Mutating a nanobody against a Castellaniella acyl-CoA thioester hydrolase

The target is an acyl-CoA thioester hydrolase from Castellaniella: MPPDRTNPPGELSIRVYYEDTDAGGVVYYANYLKFFERGRTEWLRALGMDQHTLATQERMMFVVKHADIAYRQPARLDDRILVRTAVTGLGASTIRFGQQALRDDTLLASADIQVCTVHALSFKPIRLSPSIRDLLEKALH

The starting nanobody, numbered sequentially rather than by an antibody scheme: QLQLVESGGGLVQAGGSMRLSCAASRNVYELSVGWHRQAPGKQRELVAKIIFSRTDYADSVKGRFTISRDNTKNTVYLQMNSLKVEDTAVYYCAAIDFFEFREYWGQGTQVTVSS

Computed backbone of the complex, before any changes:
């Protein structure tokens, strides 16, 4: 396992830096999309689905089709945010993720994210391969 | 840590309407909350579910049933229209937490559709 994996699968700890905040001293709402993207990337990596390798060897990329985000409480400079990621559904060429951003036990934001699998060159939707589907179905629980 | 209490069941004539309510003890927006039913002699089946703003329905109820949620009341509703005798069952509210891998179930409410 690479030494850069310091959290259980499906969890990623993020420290809020100045670059993440707006003039009001809180995390700019759009930056939660970036936190959630990093959470999904590390979740996939933990399952052996390195997105660089998938694109170059499998000609497969994941693209976001839809994001539904609820913002509940602000995060501020130097907060430690726990990003939690879980698969909540699978389609023929889509994966649904549920994600949460927590400070301690307090829910800051939550998201329902639909990604589509596409061909890396054409960006045309492609079906999940049986091996990848099997892996994702095991994680669906 | 999550309690679900169903209400709204009873007797209704075929072709009629009925609304079931599932009151949750806390906010359930991020949980998959669904209605399941069990008819006499049959296995329990999922009828409808809601998570975030996404809904899904069993084929047998599409176009007749609508699931919705009021987050200010922590309540999930099942509006059942154009009821058929075949819809007679005990209806259960259930919630699934994908992060904690836990299921929560209500006690059930009887729906009887008479011809």
């Amino acid at each position: 396992m690479p030494p850069d994996r310091t959290n259980p699968p499906g969890e990623l700890s993020i420290r809020v830096y100045y670059e993440d905040t707006d003039a009001g001293g809180v995390v700019y709402y759009a930056n939660y999309l970036k936190f959630f993207e990093r959470g999904r990337t590390e979740w996939l990596r933990a399952l052996g689905m390195d997105q660089h390798t998938l694109a170059t060897q499998e000609r497969m990329m994941f693209v976001v089709k839809h994001a539904d985000i609820a913002y509940r409480q602000p995060a501020r400079l130097d907060d430690r945010i726990l990003v939690r990621t879980a698969v909540t559904g699978l389609g023929a060429s889509t994966i649904r993720f549920g994600q949460q951003a927590l400070r301690d036990d307090t829910l800051l934001a939550s998201a329902d994210i639909q990604v589509c699998t596409v061909h890396a060159l054409s960006f045309k939707p492609i079906r999940l391969s049986p091996s990848i589907r099997d892996l994702l179905e095991k994680a669906l629980h | 840590q999550l309690q679900l209490v169903e209400s709204g069941g009873g007797l209704v004539q075929a072709g009629g309407s009925m609304r079931l309510s599932c009151a949750a003890s806390r906010n359930v927006y991020e949980l998959s909350v669904g209605w399941h039913r069990q008819a006499p002699g049959k296995q329990r089946e999922l009828v409808a579910k809601i998570i975030f703003s996404r809904t899904d329905y069993a084929d047998s109820v599409k176009g007749r049933f609508t699931i919705s949620r009021d987050n200010t009341k922590n309540t999930v509703y099942l509006q059942m229209n154009s009821l058929k005798v075949e819809d007679t069952a005990v209806y259960y509210c259930a919630a699934i937490d994908f992060f904690e891998f836990r299921e929560y179930w209500g006690q059930g409410t009887q729906v009887t559709v008479s011809s």

Every structure and binding outcome here is a computed prediction, not a measurement.

Problem: What happens to predicted affinity when S53N is introduced into CDR2 of the starting binder?

Solution: Predicted affinity rises. Serine and asparagine both hydrogen-bond to target D68, but the mutant adds packing elsewhere, of binder I51 against target T88 and binder F98 against target L140. The longer amide may hold the same partner while letting the loops settle closer. This mutant becomes the parent, the best design so far and the base for further mutation.

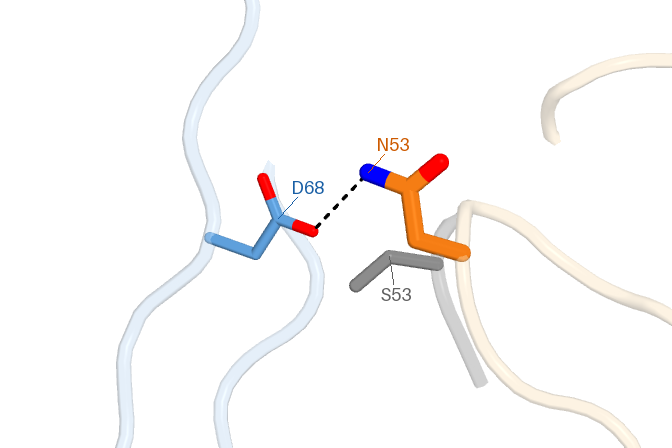
S53N beside target D68, with the old side chain in gray, the new one in orange and the target in blue. Each close-up shows one of several predicted models, with close polar atoms joined by dashes; some don't hold up in repeat predictions, and the text doesn't count them.

Problem: For binding to the target, is the CDR1 mutant S32R an upgrade or a downgrade?

Solution: A predicted upgrade. Neither serine nor arginine makes a lasting contact with the target, and binder E30 loses its salt bridge to target R72, so the contacts do not explain the gain. S32R joins S53N in the parent.

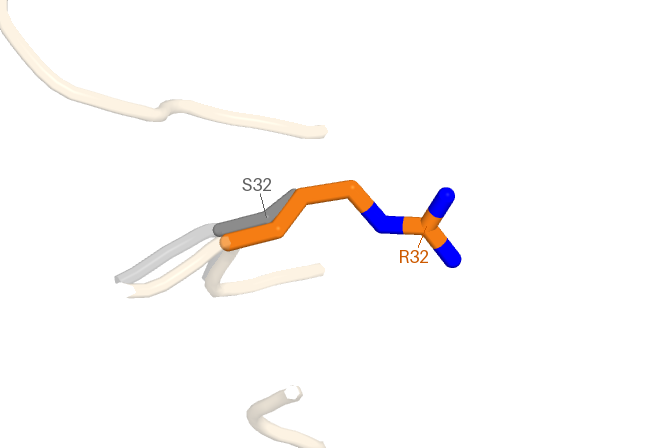
S32R, with no target residue near enough to be drawn.

Problem: Does the CDR2 mutant R54Y bind the target more tightly than the parent does?

Solution: No, it is predicted to bind far less tightly. Binder R54 forms a salt bridge with target D112 and lies against target R96 despite their like charges. Tyrosine keeps the R96 contact but has no charge to offer D112, which is a likely cause of the drop. Binder F52 also parts from target G98, and binder F98 from target L140, although binder E30 regains its bridge to target R72. The parent keeps R54.

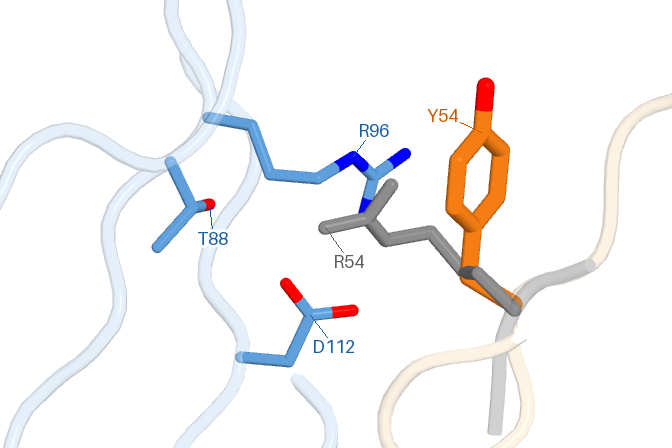
R54Y with target T88, R96 and D112.

Problem: Following F52Y in CDR2, how does the binder compare with the parent?

Solution: It is predicted to bind better. Either ring rests on G98, A111 and D112 in the target's strands, though tyrosine gives up the contact with target S110. The new hydroxyl shows no steady hydrogen bond to the target. The benefit may be indirect, since binder E30 now packs against target Q100 and hydrogen-bonds to it. The parent now carries S53N, S32R and F52Y.

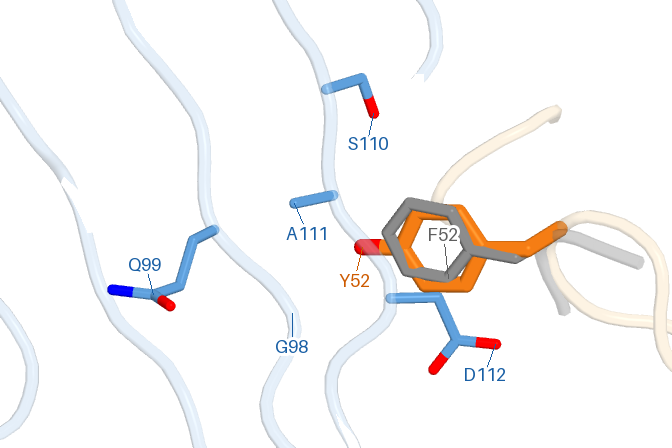
F52Y with target G98, Q99, S110, A111 and D112.

Problem: What happens to affinity when F98D is introduced into CDR3?

Solution: Computed affinity falls sharply. Binder F98 leans on target T88 and on L140, a helix residue of the target, whereas aspartate only grazes target A86, V87, T88 and H141. A short, charged group is probably a poor substitute for a ring against this partly nonpolar surface. Elsewhere, binder E30 trades target Q100 for R72, binder R32 meets target T88, and binder Y52 hydrogen-bonds to the backbone of target A111. These additions do not compensate, and the parent stands.

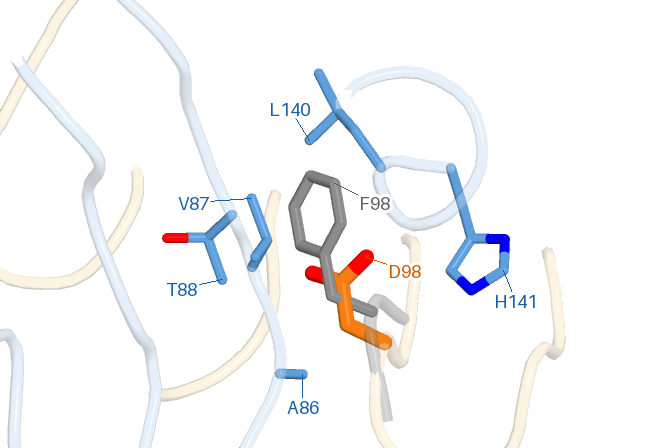
F98D with target A86, V87, T88, L140 and H141.

Problem: Is the CDR3 mutant E100D an upgrade or a downgrade for binding?

Solution: A large predicted downgrade. Binder E100 forms a salt bridge with target R84. Aspartate has the same charge but is one methylene shorter and hardly reaches that arginine, which suggests that length matters here. Binder F99 also loses touch with target G98. Again binder E30 swaps target Q100 for R72, and binder Y52 bonds to the backbone of target A111. E100 stays in the parent.

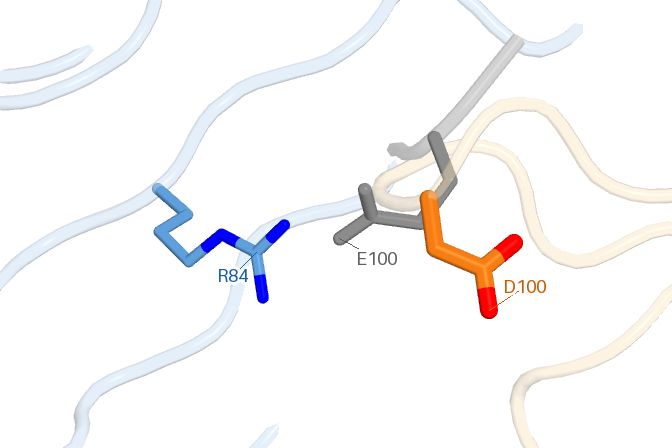
E100D with target R84.

Problem: Does the CDR1 mutant Y29K bind more tightly than the parent?

Solution: No, modelled binding is far weaker. Binder Y29 hydrogen-bonds to target D68 in the starting design, but in the parent it only brushes target A70, R72 and S110. The lysine mutant cannot be placed reliably on the target, so it has no contacts to interpret. The parent's light contacts do not account for so large a loss, and the mutation is dropped.

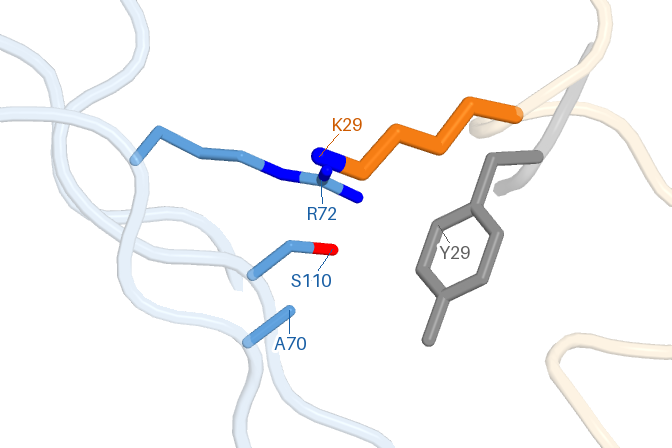
Y29K laid onto the parent's pose, with target A70, R72 and S110.

Problem: Following F99N in CDR3, how does binding compare with that of the parent?

Solution: It is predicted to be much worse. Binder F99 spreads over the target's strands, touching R84, T85 and A86 on one and G98, Q99 and Q100 on another. With asparagine, no dependable binding arrangement emerges. A small polar amide probably cannot replace the broad nonpolar face of the ring. The parent is unchanged.

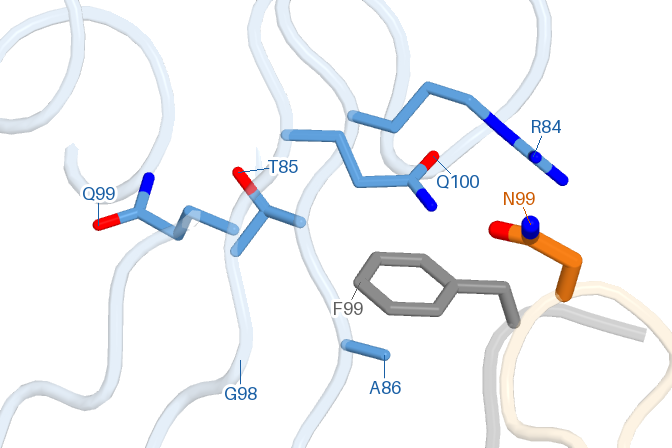
F99N laid onto the parent's pose, with target R84 to A86 and G98 to Q100.

Problem: What does Y29S in CDR1 do to affinity for the target?

Solution: Predicted affinity drops steeply, and the binder's position becomes uncertain. Serine retains a hydroxyl but lacks the ring that lies near target A70, R72 and S110. Since both lysine and serine fare badly, the tyrosine ring may help shape CDR1, although the target contacts cannot establish this. The parent keeps Y29.

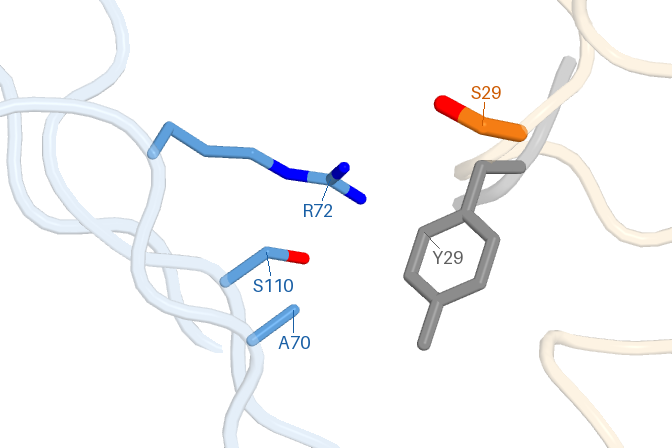
Y29S laid onto the parent's pose, with target A70, R72 and S110.

Problem: For binding, is F99H in CDR3 an upgrade or a downgrade?

Solution: A severe computed downgrade, with no trustworthy structure for the complex. Histidine is flat and aromatic, but smaller and more polar than phenylalanine. Taken with F99N, this suggests that the target patch around A86 and G98 needs a hydrophobic face, and that a ring alone is not enough. The binder retains F99.

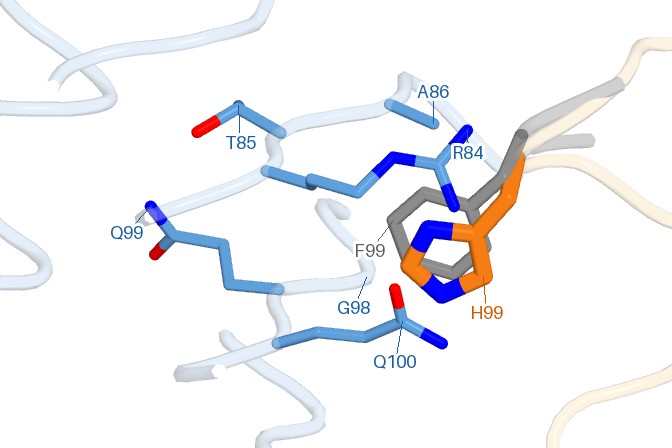
F99H laid onto the parent's pose, with target R84 to A86 and G98 to Q100.

Problem: Does the CDR2 mutant R54S hold the target more tightly than the parent does?

Solution: No, it is expected to hold far less tightly, and how it would sit is unresolved. Serine has neither the charge that pairs binder R54 with target D112 nor the long chain that runs beside target R96. Either loss could contribute. The parent remains as it is.

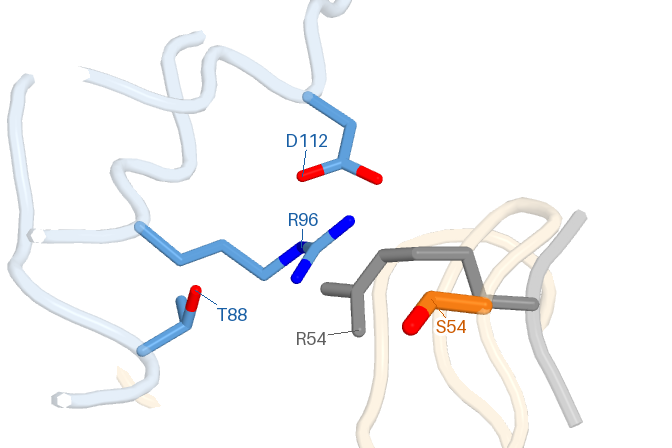
R54S with target T88, R96 and D112.

Problem: Following F98K in CDR3, how does the binder compare with the parent?

Solution: Its predicted binding is far worse. The ring that meets target T88 and L140 is gone, and the mutant finds no convincing placement. Both a negative and a positive side chain do poorly here, so the likelier problem is the loss of nonpolar packing, whatever the sign of the charge. Binder F98 is kept.

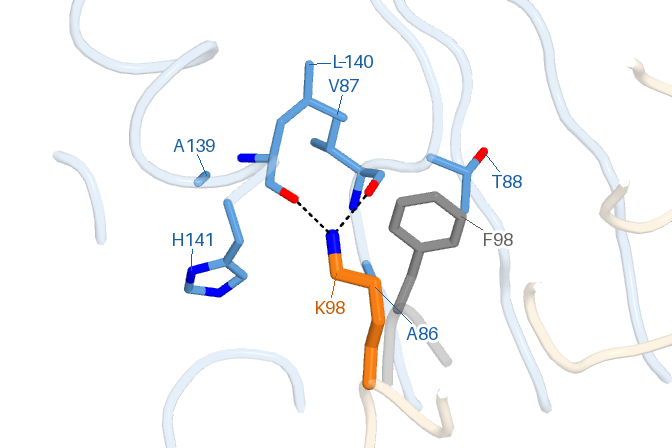
F98K with target A86 to T88 and A139 to H141.

Problem: What happens to affinity when E30D is introduced into CDR1?

Solution: Predicted affinity holds about steady. Binder E30 hydrogen-bonds to target Q100 and S110 and packs against both. Aspartate keeps the hydrogen bonds but loses the packing, while binder Y29 settles against target A70 and S110, perhaps making up the difference. The same shortening that is costly at binder position 100 is thus tolerated here. With no clear gain, the parent keeps E30.

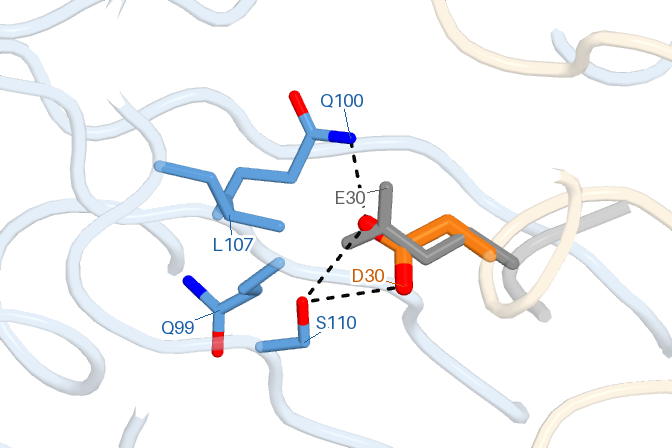
E30D with target Q99, Q100, L107 and S110.

Problem: Is the CDR2 mutant R54G an upgrade or a downgrade for binding?

Solution: A large downgrade in modelled binding. Glycine scarcely meets target R96 or D112, the salt bridge is gone, and the binder shifts on the target. Binder N53 picks up hydrogen bonds to target D112, including through its backbone, but these apparently cannot replace the charge pair. Binder F98 also leaves target T88, and binder E30 moves from target Q100 to R72. The mutation is not carried forward.

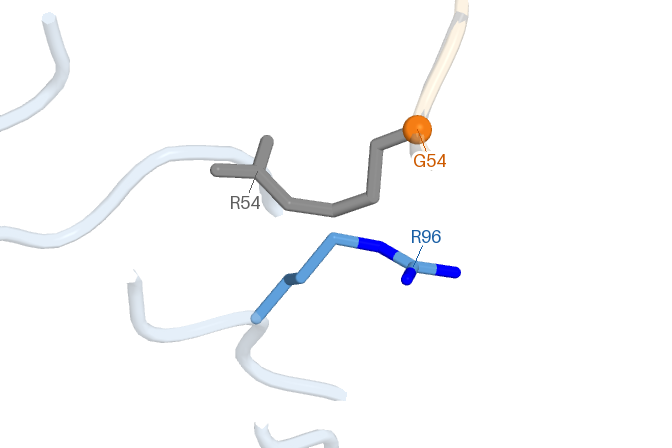
R54G with target R96, the parent laid onto the mutant's pose.

Problem: Does the CDR2 mutant R54L bind more tightly than the parent?

Solution: No, predicted binding is far weaker, and the complex has no reliable geometry. Leucine could in principle pack beside target R96, but it cannot form a salt bridge with target D112. Tyrosine, serine, glycine and leucine differ widely in size, yet all lack a positive charge, which points to that bridge as the common loss. The parent keeps R54.

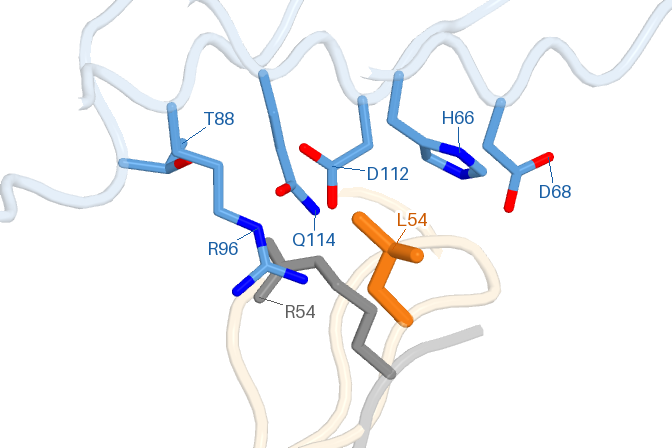
R54L with target H66, D68, T88, R96, D112 and Q114.

The best design overall carries S32R, F52Y and S53N. Its interface is modelled with confidence, and it is predicted to bind far better than the start.

Its sequence is: QLQLVESGGGLVQAGGSMRLSCAASRNVYELRVGWHRQAPGKQRELVAKIIYNRTDYADSVKGRFTISRDNTKNTVYLQMNSLKVEDTAVYYCAAIDFFEFREYWGQGTQVTVSS

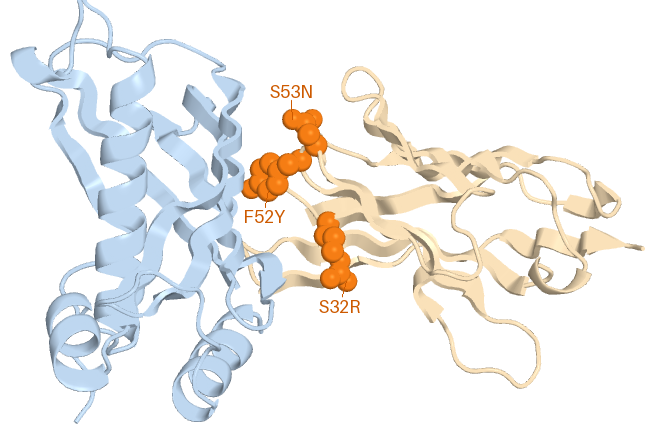
The final complex, with the target in pale blue, the binder in pale orange and the side chains changed by S32R, F52Y and S53N as orange spheres.

Against this target, the predictions favor aromatic side chains laid across the strands, supported by well-placed charge pairs. In CDR3 they favor phenylalanine at 99, covering target R84 to A86 and G98 to Q100, phenylalanine at 98 against target T88 and L140, and glutamate at 100, long enough to reach target R84. In CDR2 they favor arginine at 54 for target D112, tyrosine at 52 over target G98, A111 and D112, and asparagine at 53 for target D68.

In CDR1 they favor tyrosine at 29 and arginine at 32, for reasons the contacts leave open, and accept either acidic residue at 30 to hydrogen-bond with target Q100 and S110. A salt bridge from that position to target R72 appears dispensable. The predictions argue against polar or charged replacements for binder F98 and F99, removing the ring at binder position 29, shortening binder E100, and giving up the positive charge of binder R54.